Designing a minibinder against a MarR family regulator

The target is a MarR family transcriptional regulator from Fulvivirgaceae, and its sequence here may cover just one domain. The site is mostly helical, with some loops, including the start of the chain. The binder has 68 residues and meets the site with two helices.

Target sequence: MLYSIRDVYRIKNIDIEPNWHFVFLILKDHKTRTMSEMAEAFQLSQPAVVKIINKMKKRGYIDIVQDGHDNRKRQLRLSKKAVDLLPMFETIWSAGQLSIRQMLQDNEQFLAELESLEQQLQHKSFNERILTNLKCQEK

Starting binder: GEIEKKFRRLSELATALMFLVAEQIEKKIKEAEKNGSDDDDVLKFVSRKIKLYNALSFLIEQRILSRN

Co-folded model of the target and the binder:
Amino acid sequence: MLYSIRDVYRIKNIDIEPNWHFVFLILKDHKTRTMSEMAEAFQLSQPAVVKIINKMKKRGYIDIVQDGHDNRKRQLRLSKKAVDLLPMFETIWSAGQLSIRQMLQDNEQFLAELESLEQQLQHKSFNERILTNLKCQEK
Amino acid sequence: GEIEKKFRRLSELATALMFLVAEQIEKKIKEAEKNGSDDDDVLKFVSRKIKLYNALSFLIEQRILSRN
Repeated sequence: MLYSIRDVYRIKNIDIEPNWHFVFLILKDHKTRTMSEMAEAFQLSQPAVVKIINKMKKRGYIDIVQDGHDNRKRQLRLSKKAVDLLPMFETIWSAGQLSIRQMLQDNEQFLAELESLEQQLQHKSFNERILTNLKCQEK
Repeated sequence: GEIEKKFRRLSELATALMFLVAEQIEKKIKEAEKNGSDDDDVLKFVSRKIKLYNALSFLIEQRILSRN
């Protein structure tokens, strides 16, 4: 998925990627997470999470605590650099939140429909629904 | 061109959805701090919101790519 926020980061001379936003959120306030916890939360494969985390580590945003030789058991936390810069990132993120609220113009019906869709996904996953419909098309 | 305009529109909508989902996650994290809620509840909440984001992203792609 393409993210237009990357242009804002470039203008502000910030070297983070848009898909790191959720990583910052679940690690803030001194939280630690494993690779497995991250993969489950983000609905990504373990190799995909490892790639994201290694890039964040290379840019100095994540510390990895080695836990044996199994990458899935490594503990992840925000580095001091990330903690120090997080208030600036949060300022940009708050502006994004305000911008989407302005675009919605207090459309509570839209937000209610999102909640309804989420409840449907909790009952039966999108993938399960696709597979069910494929079987019906075969009949 | 036309293809560039479609991808720009996709990028803008994906960004808006990302911030909507991120706001909900941030509110959950703040609630968990106040209530002392389990960290596993936050991760499960994030998973539910990512599933919603993935479904909405698929819908947006179909709507934009199918326009004349």

Every structure and binding outcome here is computed, and none has been measured. Each step alters the reference, meaning the leading design at that point, and is compared with it. Substitutions are always in the binder.

Step 1. Does A22S, in helix 1, weaken or strengthen predicted binding?

Result: Neither; it is about steady. Alanine rests against target H21. Serine keeps that contact and adds a hydrogen bond to target Q97, which binder F19 now also touches. The new bond may only repay the cost of taking a hydroxyl out of water. The reference is unchanged.

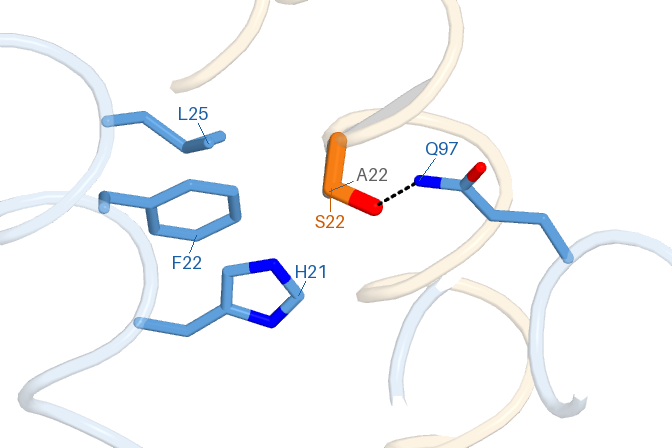
A22S near target H21, F22, L25 and Q97, with the old side chain gray, the new one orange and target residues blue. Only one of the repeated predictions is pictured each time, with dashes for its possible hydrogen bonds; the description keeps to bonds found in a majority of the models.

Step 2. What is the predicted binding consequence of K51R, in helix 2?

Result: None. Lysine and arginine are both long and positive, and both lie against target Q43. Arginine finds no additional partner, and K51 stays.

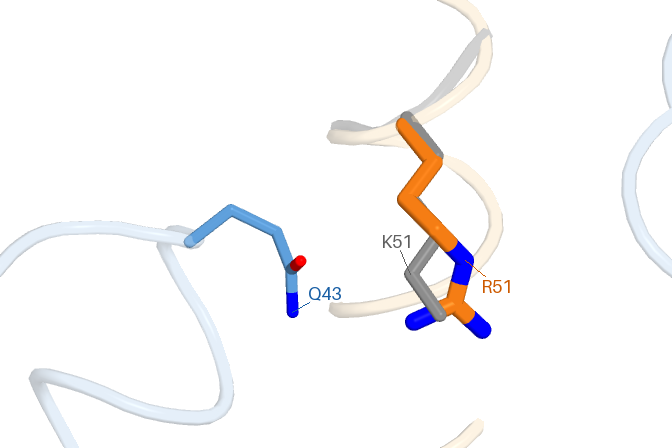
K51R beside target Q43.

Step 3. Is M18F, in helix 1, expected to hurt or help binding?

Result: Neither. Methionine touches target P18 and F22. The phenylalanine ring keeps F22 but trades P18 for L2 and H21. Nearby, binder F7 meets target Y3, while binder T15 touches target S4 but loses its hydrogen bond to it. These exchanges appear to cancel, and M18 stays.

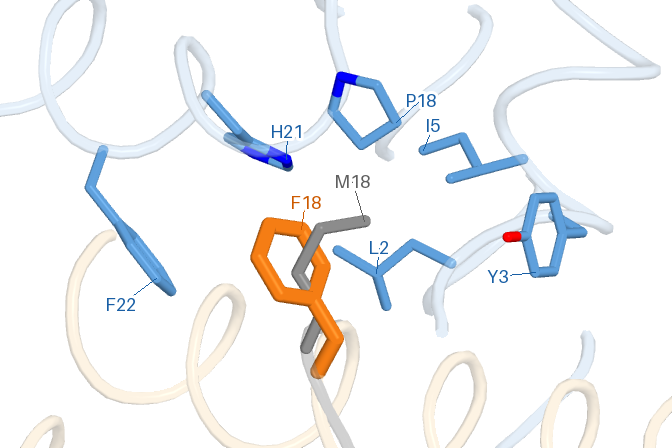
M18F among target L2, P18, H21 and F22.

Step 4. Does K27G, in helix 1, strengthen or weaken the modelled complex?

Result: It does neither. Lysine sits near target R101, another positive charge, whereas glycine makes no lasting contact. Any relief from repulsion may be small, or offset by glycine's poor fit in a helix. K27 stays.

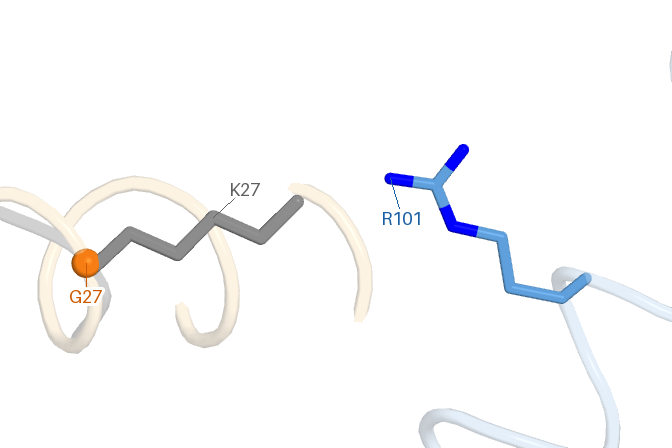
K27G near target R101.

Step 5. We need predicted binding at least as good as the reference's. Does I50M, in helix 2, clear that bar?

Result: Yes, and surpasses it. Isoleucine contacts target F22, F42 and Q43, and methionine keeps only the aromatic pair. Its flexible, unbranched chain may let the helix settle better: binder Y53 now reaches target F22, and binder N54 hydrogen-bonds to the backbone of target F42 and Q43. This seems to outweigh losing the bond from binder T15 to target S4 and the contact of binder L56 with target L114. The I50M design becomes the reference.

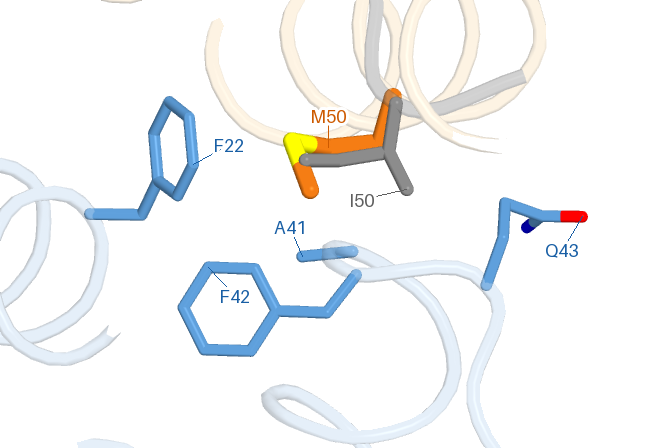
I50M with target F22, A41, F42 and Q43.

Step 6. Does S11D, in helix 1, weaken or strengthen predicted binding?

Result: Strengthens. Serine hydrogen-bonds to the backbone of target M1 and Y3. Aspartate bonds to the backbone of L2, Y3 and S4 and to the S4 side chain, while nestling against L2 and Y3. A target helix begins here, and a carboxylate is well suited to capping the free backbone NH groups at a helix start. That probably explains the gain, which comes despite a lost salt bridge between binder R48 and target E118. S11D is carried forward.

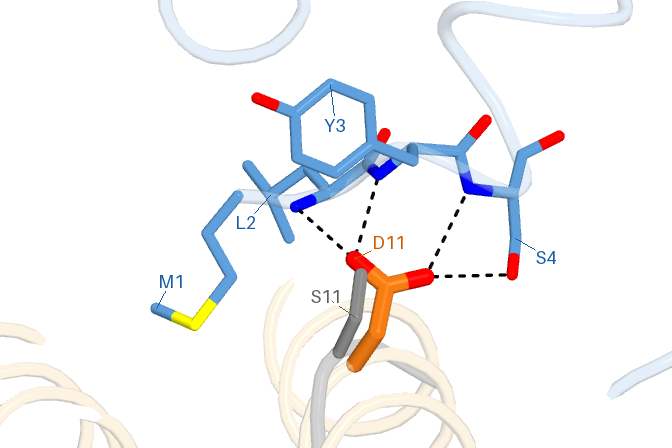
S11D beside target M1, L2, Y3 and S4.

Step 7. What is the predicted binding consequence of E23D in helix 1 together with A55V in helix 2?

Result: Improvement. Like glutamate, the shorter aspartate touches target Q97 and forms a salt bridge with R101, but it also hydrogen-bonds to Q97. Alanine 55 has no consistent partner in the reference, while the larger valine reaches the hydrophobic target residues L121 and F126. Binder R48 regains its salt bridge with target E118, though helix 1 gives up some contact with target I100 and L104. Either substitution could be responsible, and both enter the reference.

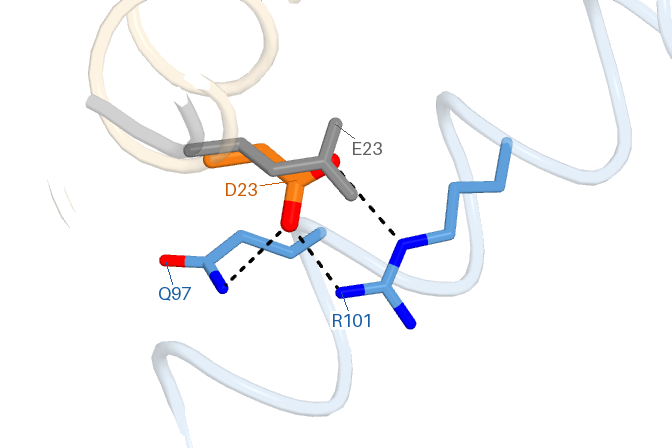
E23D with target Q97 and R101.

Step 8. Are F7L in helix 1 and I60V in helix 2, made together, expected to hurt or help binding?

Result: They hurt. Phenylalanine 7 leans on target Y3, and leucine does not hold that contact. Position 60 only grazes target M1 with either side chain. The salt bridge from binder R48 to target E118 also disappears. Losing the aromatic pairing is a plausible cause, but the substitutions are not tested apart. Neither is kept.

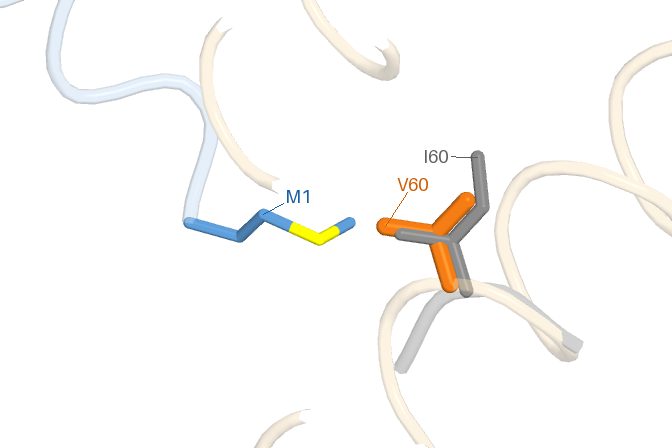
I60V near target M1.

Step 9. Does D40A, in helix 2, strengthen or weaken the modelled complex?

Result: It does neither. Aspartate has no regular target partner in the reference, and alanine finds none, so this charge seems to matter little. D40 stays.

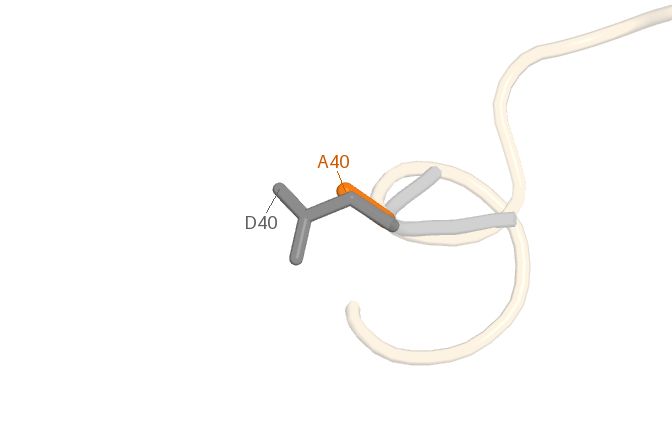
D40A, with no target residue close enough to draw.

Step 10. Does I25L, in helix 1, at least equal the reference in predicted binding?

Result: No, it falls short. Isoleucine touches both target F22 and L25, but leucine reaches only F22, and binder E26 also slips off target L25. The isomers are similarly hydrophobic, so the position of the branch probably decides the fit. I25 stays.

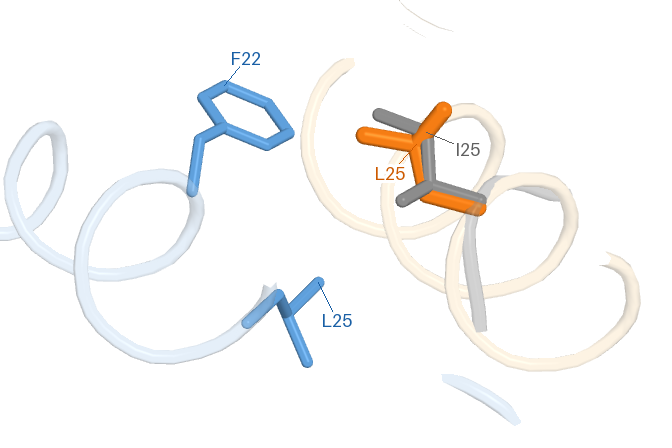
I25L against target F22 and L25.

Step 11. Does Y53L, in helix 2, weaken or strengthen predicted binding?

Result: Weakens, by a wide margin. Both side chains touch target F22, so their direct contacts do not explain the drop. Elsewhere, binder M18, A22 and V46 lose target P18, H21 and I26, respectively, while other contacts form. The broad tyrosine ring may support the surrounding fit in a way leucine cannot. Y53 stays.

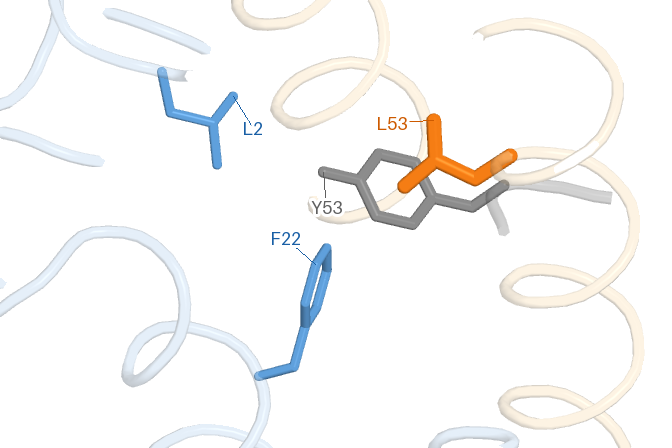
Y53L near target L2 and F22.

Step 12. What is the predicted binding consequence of E26P, in helix 1?

Result: Decline. The predicted loss is large. Glutamate lies along target L25, forms a salt bridge with K28 and hydrogen-bonds to Q97, although it is near the negative E90. Proline merely brushes L25. It also lacks the backbone NH a helix needs, and shifted contacts at binder T15, M18 and A22 are consistent with distortion. Both effects probably contribute, and E26 stays.

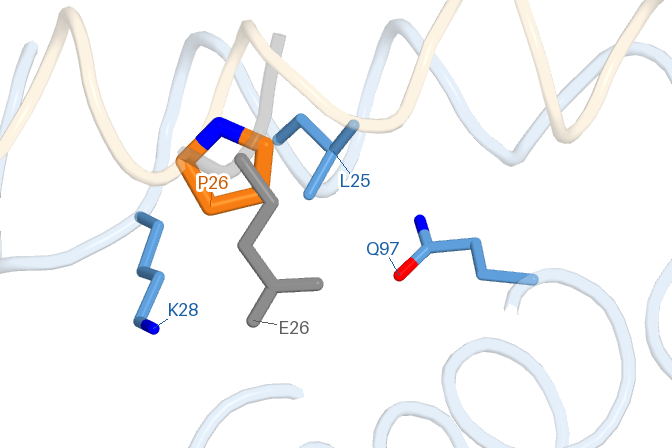
E26P with target L25, K28 and Q97.

Step 13. Are D11I and V21M, both in helix 1, expected to hurt or help binding?

Result: They hurt badly. Isoleucine cannot make aspartate's hydrogen bonds to target L2, Y3 and S4, and only skims Y3. Neighbouring binder A14 and T15 lose target M1 and S4. Position 21 touches target F22 as either valine or methionine. Given step 6, the lost cap is the likelier cause, though V21M may contribute. Both are discarded.

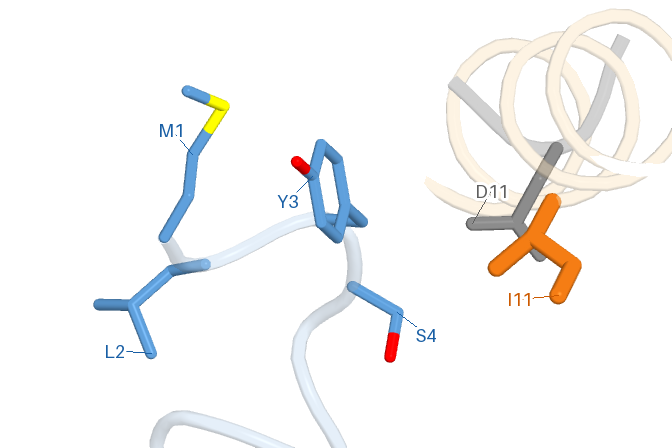
D11I beside target M1, L2, Y3 and S4.

Step 14. Do K5R and A32V, both in helix 1, strengthen or weaken the modelled complex?

Result: They do neither. These positions have no persistent hold on the target before or after, and the small contact shifts along helix 2 bring no clear net effect. The reference is unchanged.

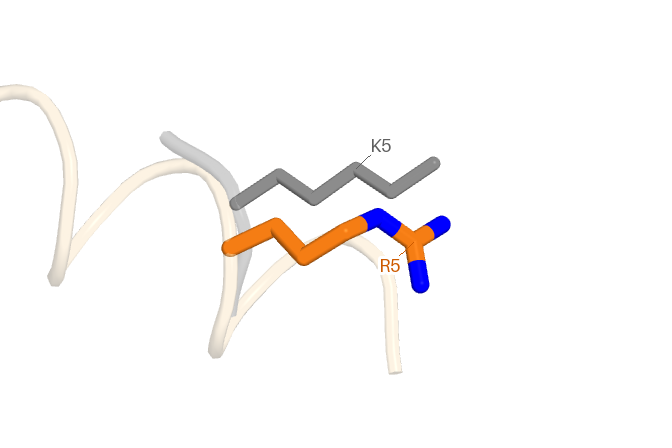
K5R, with no target residue close enough to draw.

Step 15. Is I29E, in helix 1, predicted to bind at least as well as the reference?

Result: No, it falls short. Isoleucine covers target L25. Glutamate makes only glancing contact with L25, I26 and K28, forming no salt bridge, and binder E26 loses its contact with target L25. A charged group seems a poor cover for this hydrophobic spot. I29 stays.

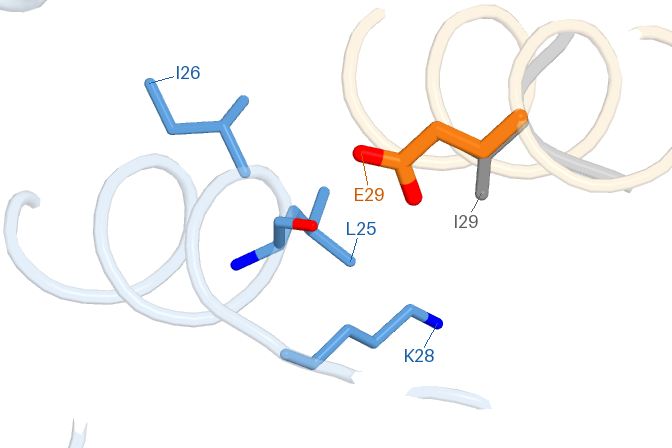
I29E near target L25, I26 and K28.

Step 16. Does L56E, in helix 2, weaken or strengthen predicted binding?

Result: Weakens, greatly. Leucine only lightly meets target L114 and L117, and glutamate loses even that. Such slight contacts do not account for the size of the drop. A charge beside these leucines may be costly, or may disturb the binder's own packing, since contacts shift on both helices. L56 stays.

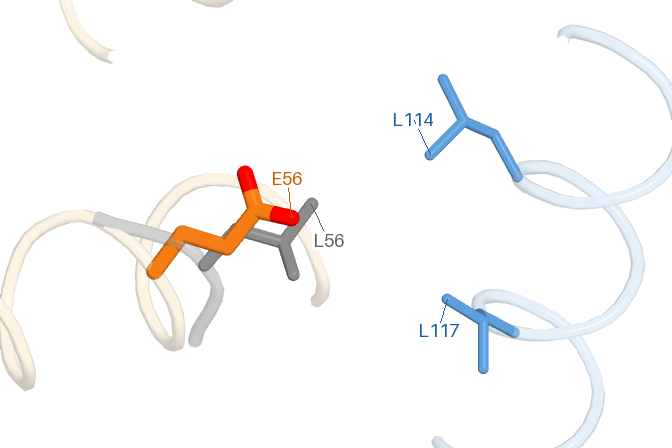
L56E near target L114 and L117.

The best design overall is the reference from step 7, carrying S11D, E23D, I50M and A55V. It is predicted to bind far better than the starting design, and its modelled interface is a confident one.

Final binder: GEIEKKFRRLDELATALMFLVADQIEKKIKEAEKNGSDDDDVLKFVSRKMKLYNVLSFLIEQRILSRN

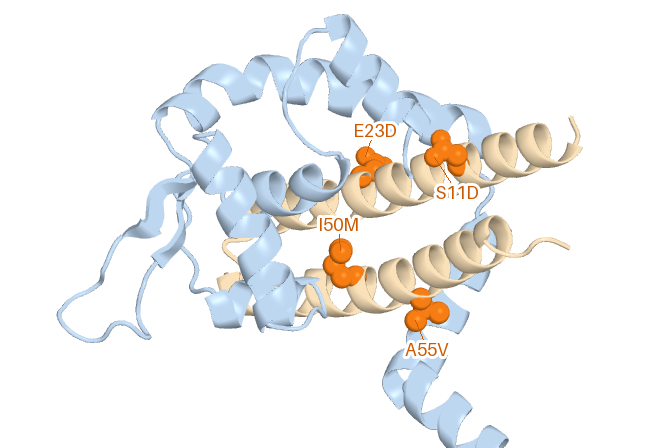
The final complex, with the target pale blue, the binder pale orange and side chains that differ from the start as orange spheres.

The predictions favor hydrophobic cover around target F22, L25 and F42: methionine at binder position 50, tyrosine at 53, and isoleucine at 25 and 29. Position 18 accepts methionine or phenylalanine. Binder F19 also lies against target I5, H21, W93 and G96, though it is never varied. Toward target L114, L117, L121 and F126, the favored design offers L52, V55 and L56, with valine tested only alongside E23D.

For polar contacts, the predictions favor aspartate at binder position 11, capping the target's first helix, and acidic residues at 23 and 26 facing target R101, Q97 and K28. Keeping F7 against target Y3 looks prudent, though that evidence comes from a paired substitution. The substitutions tried at binder positions 5, 22, 27, 32, 40 and 51 make little difference. The predictions argue against proline at 26, glutamate at 29 or 56, leucine at 25 or 53, and probably a hydrophobic side chain at 11.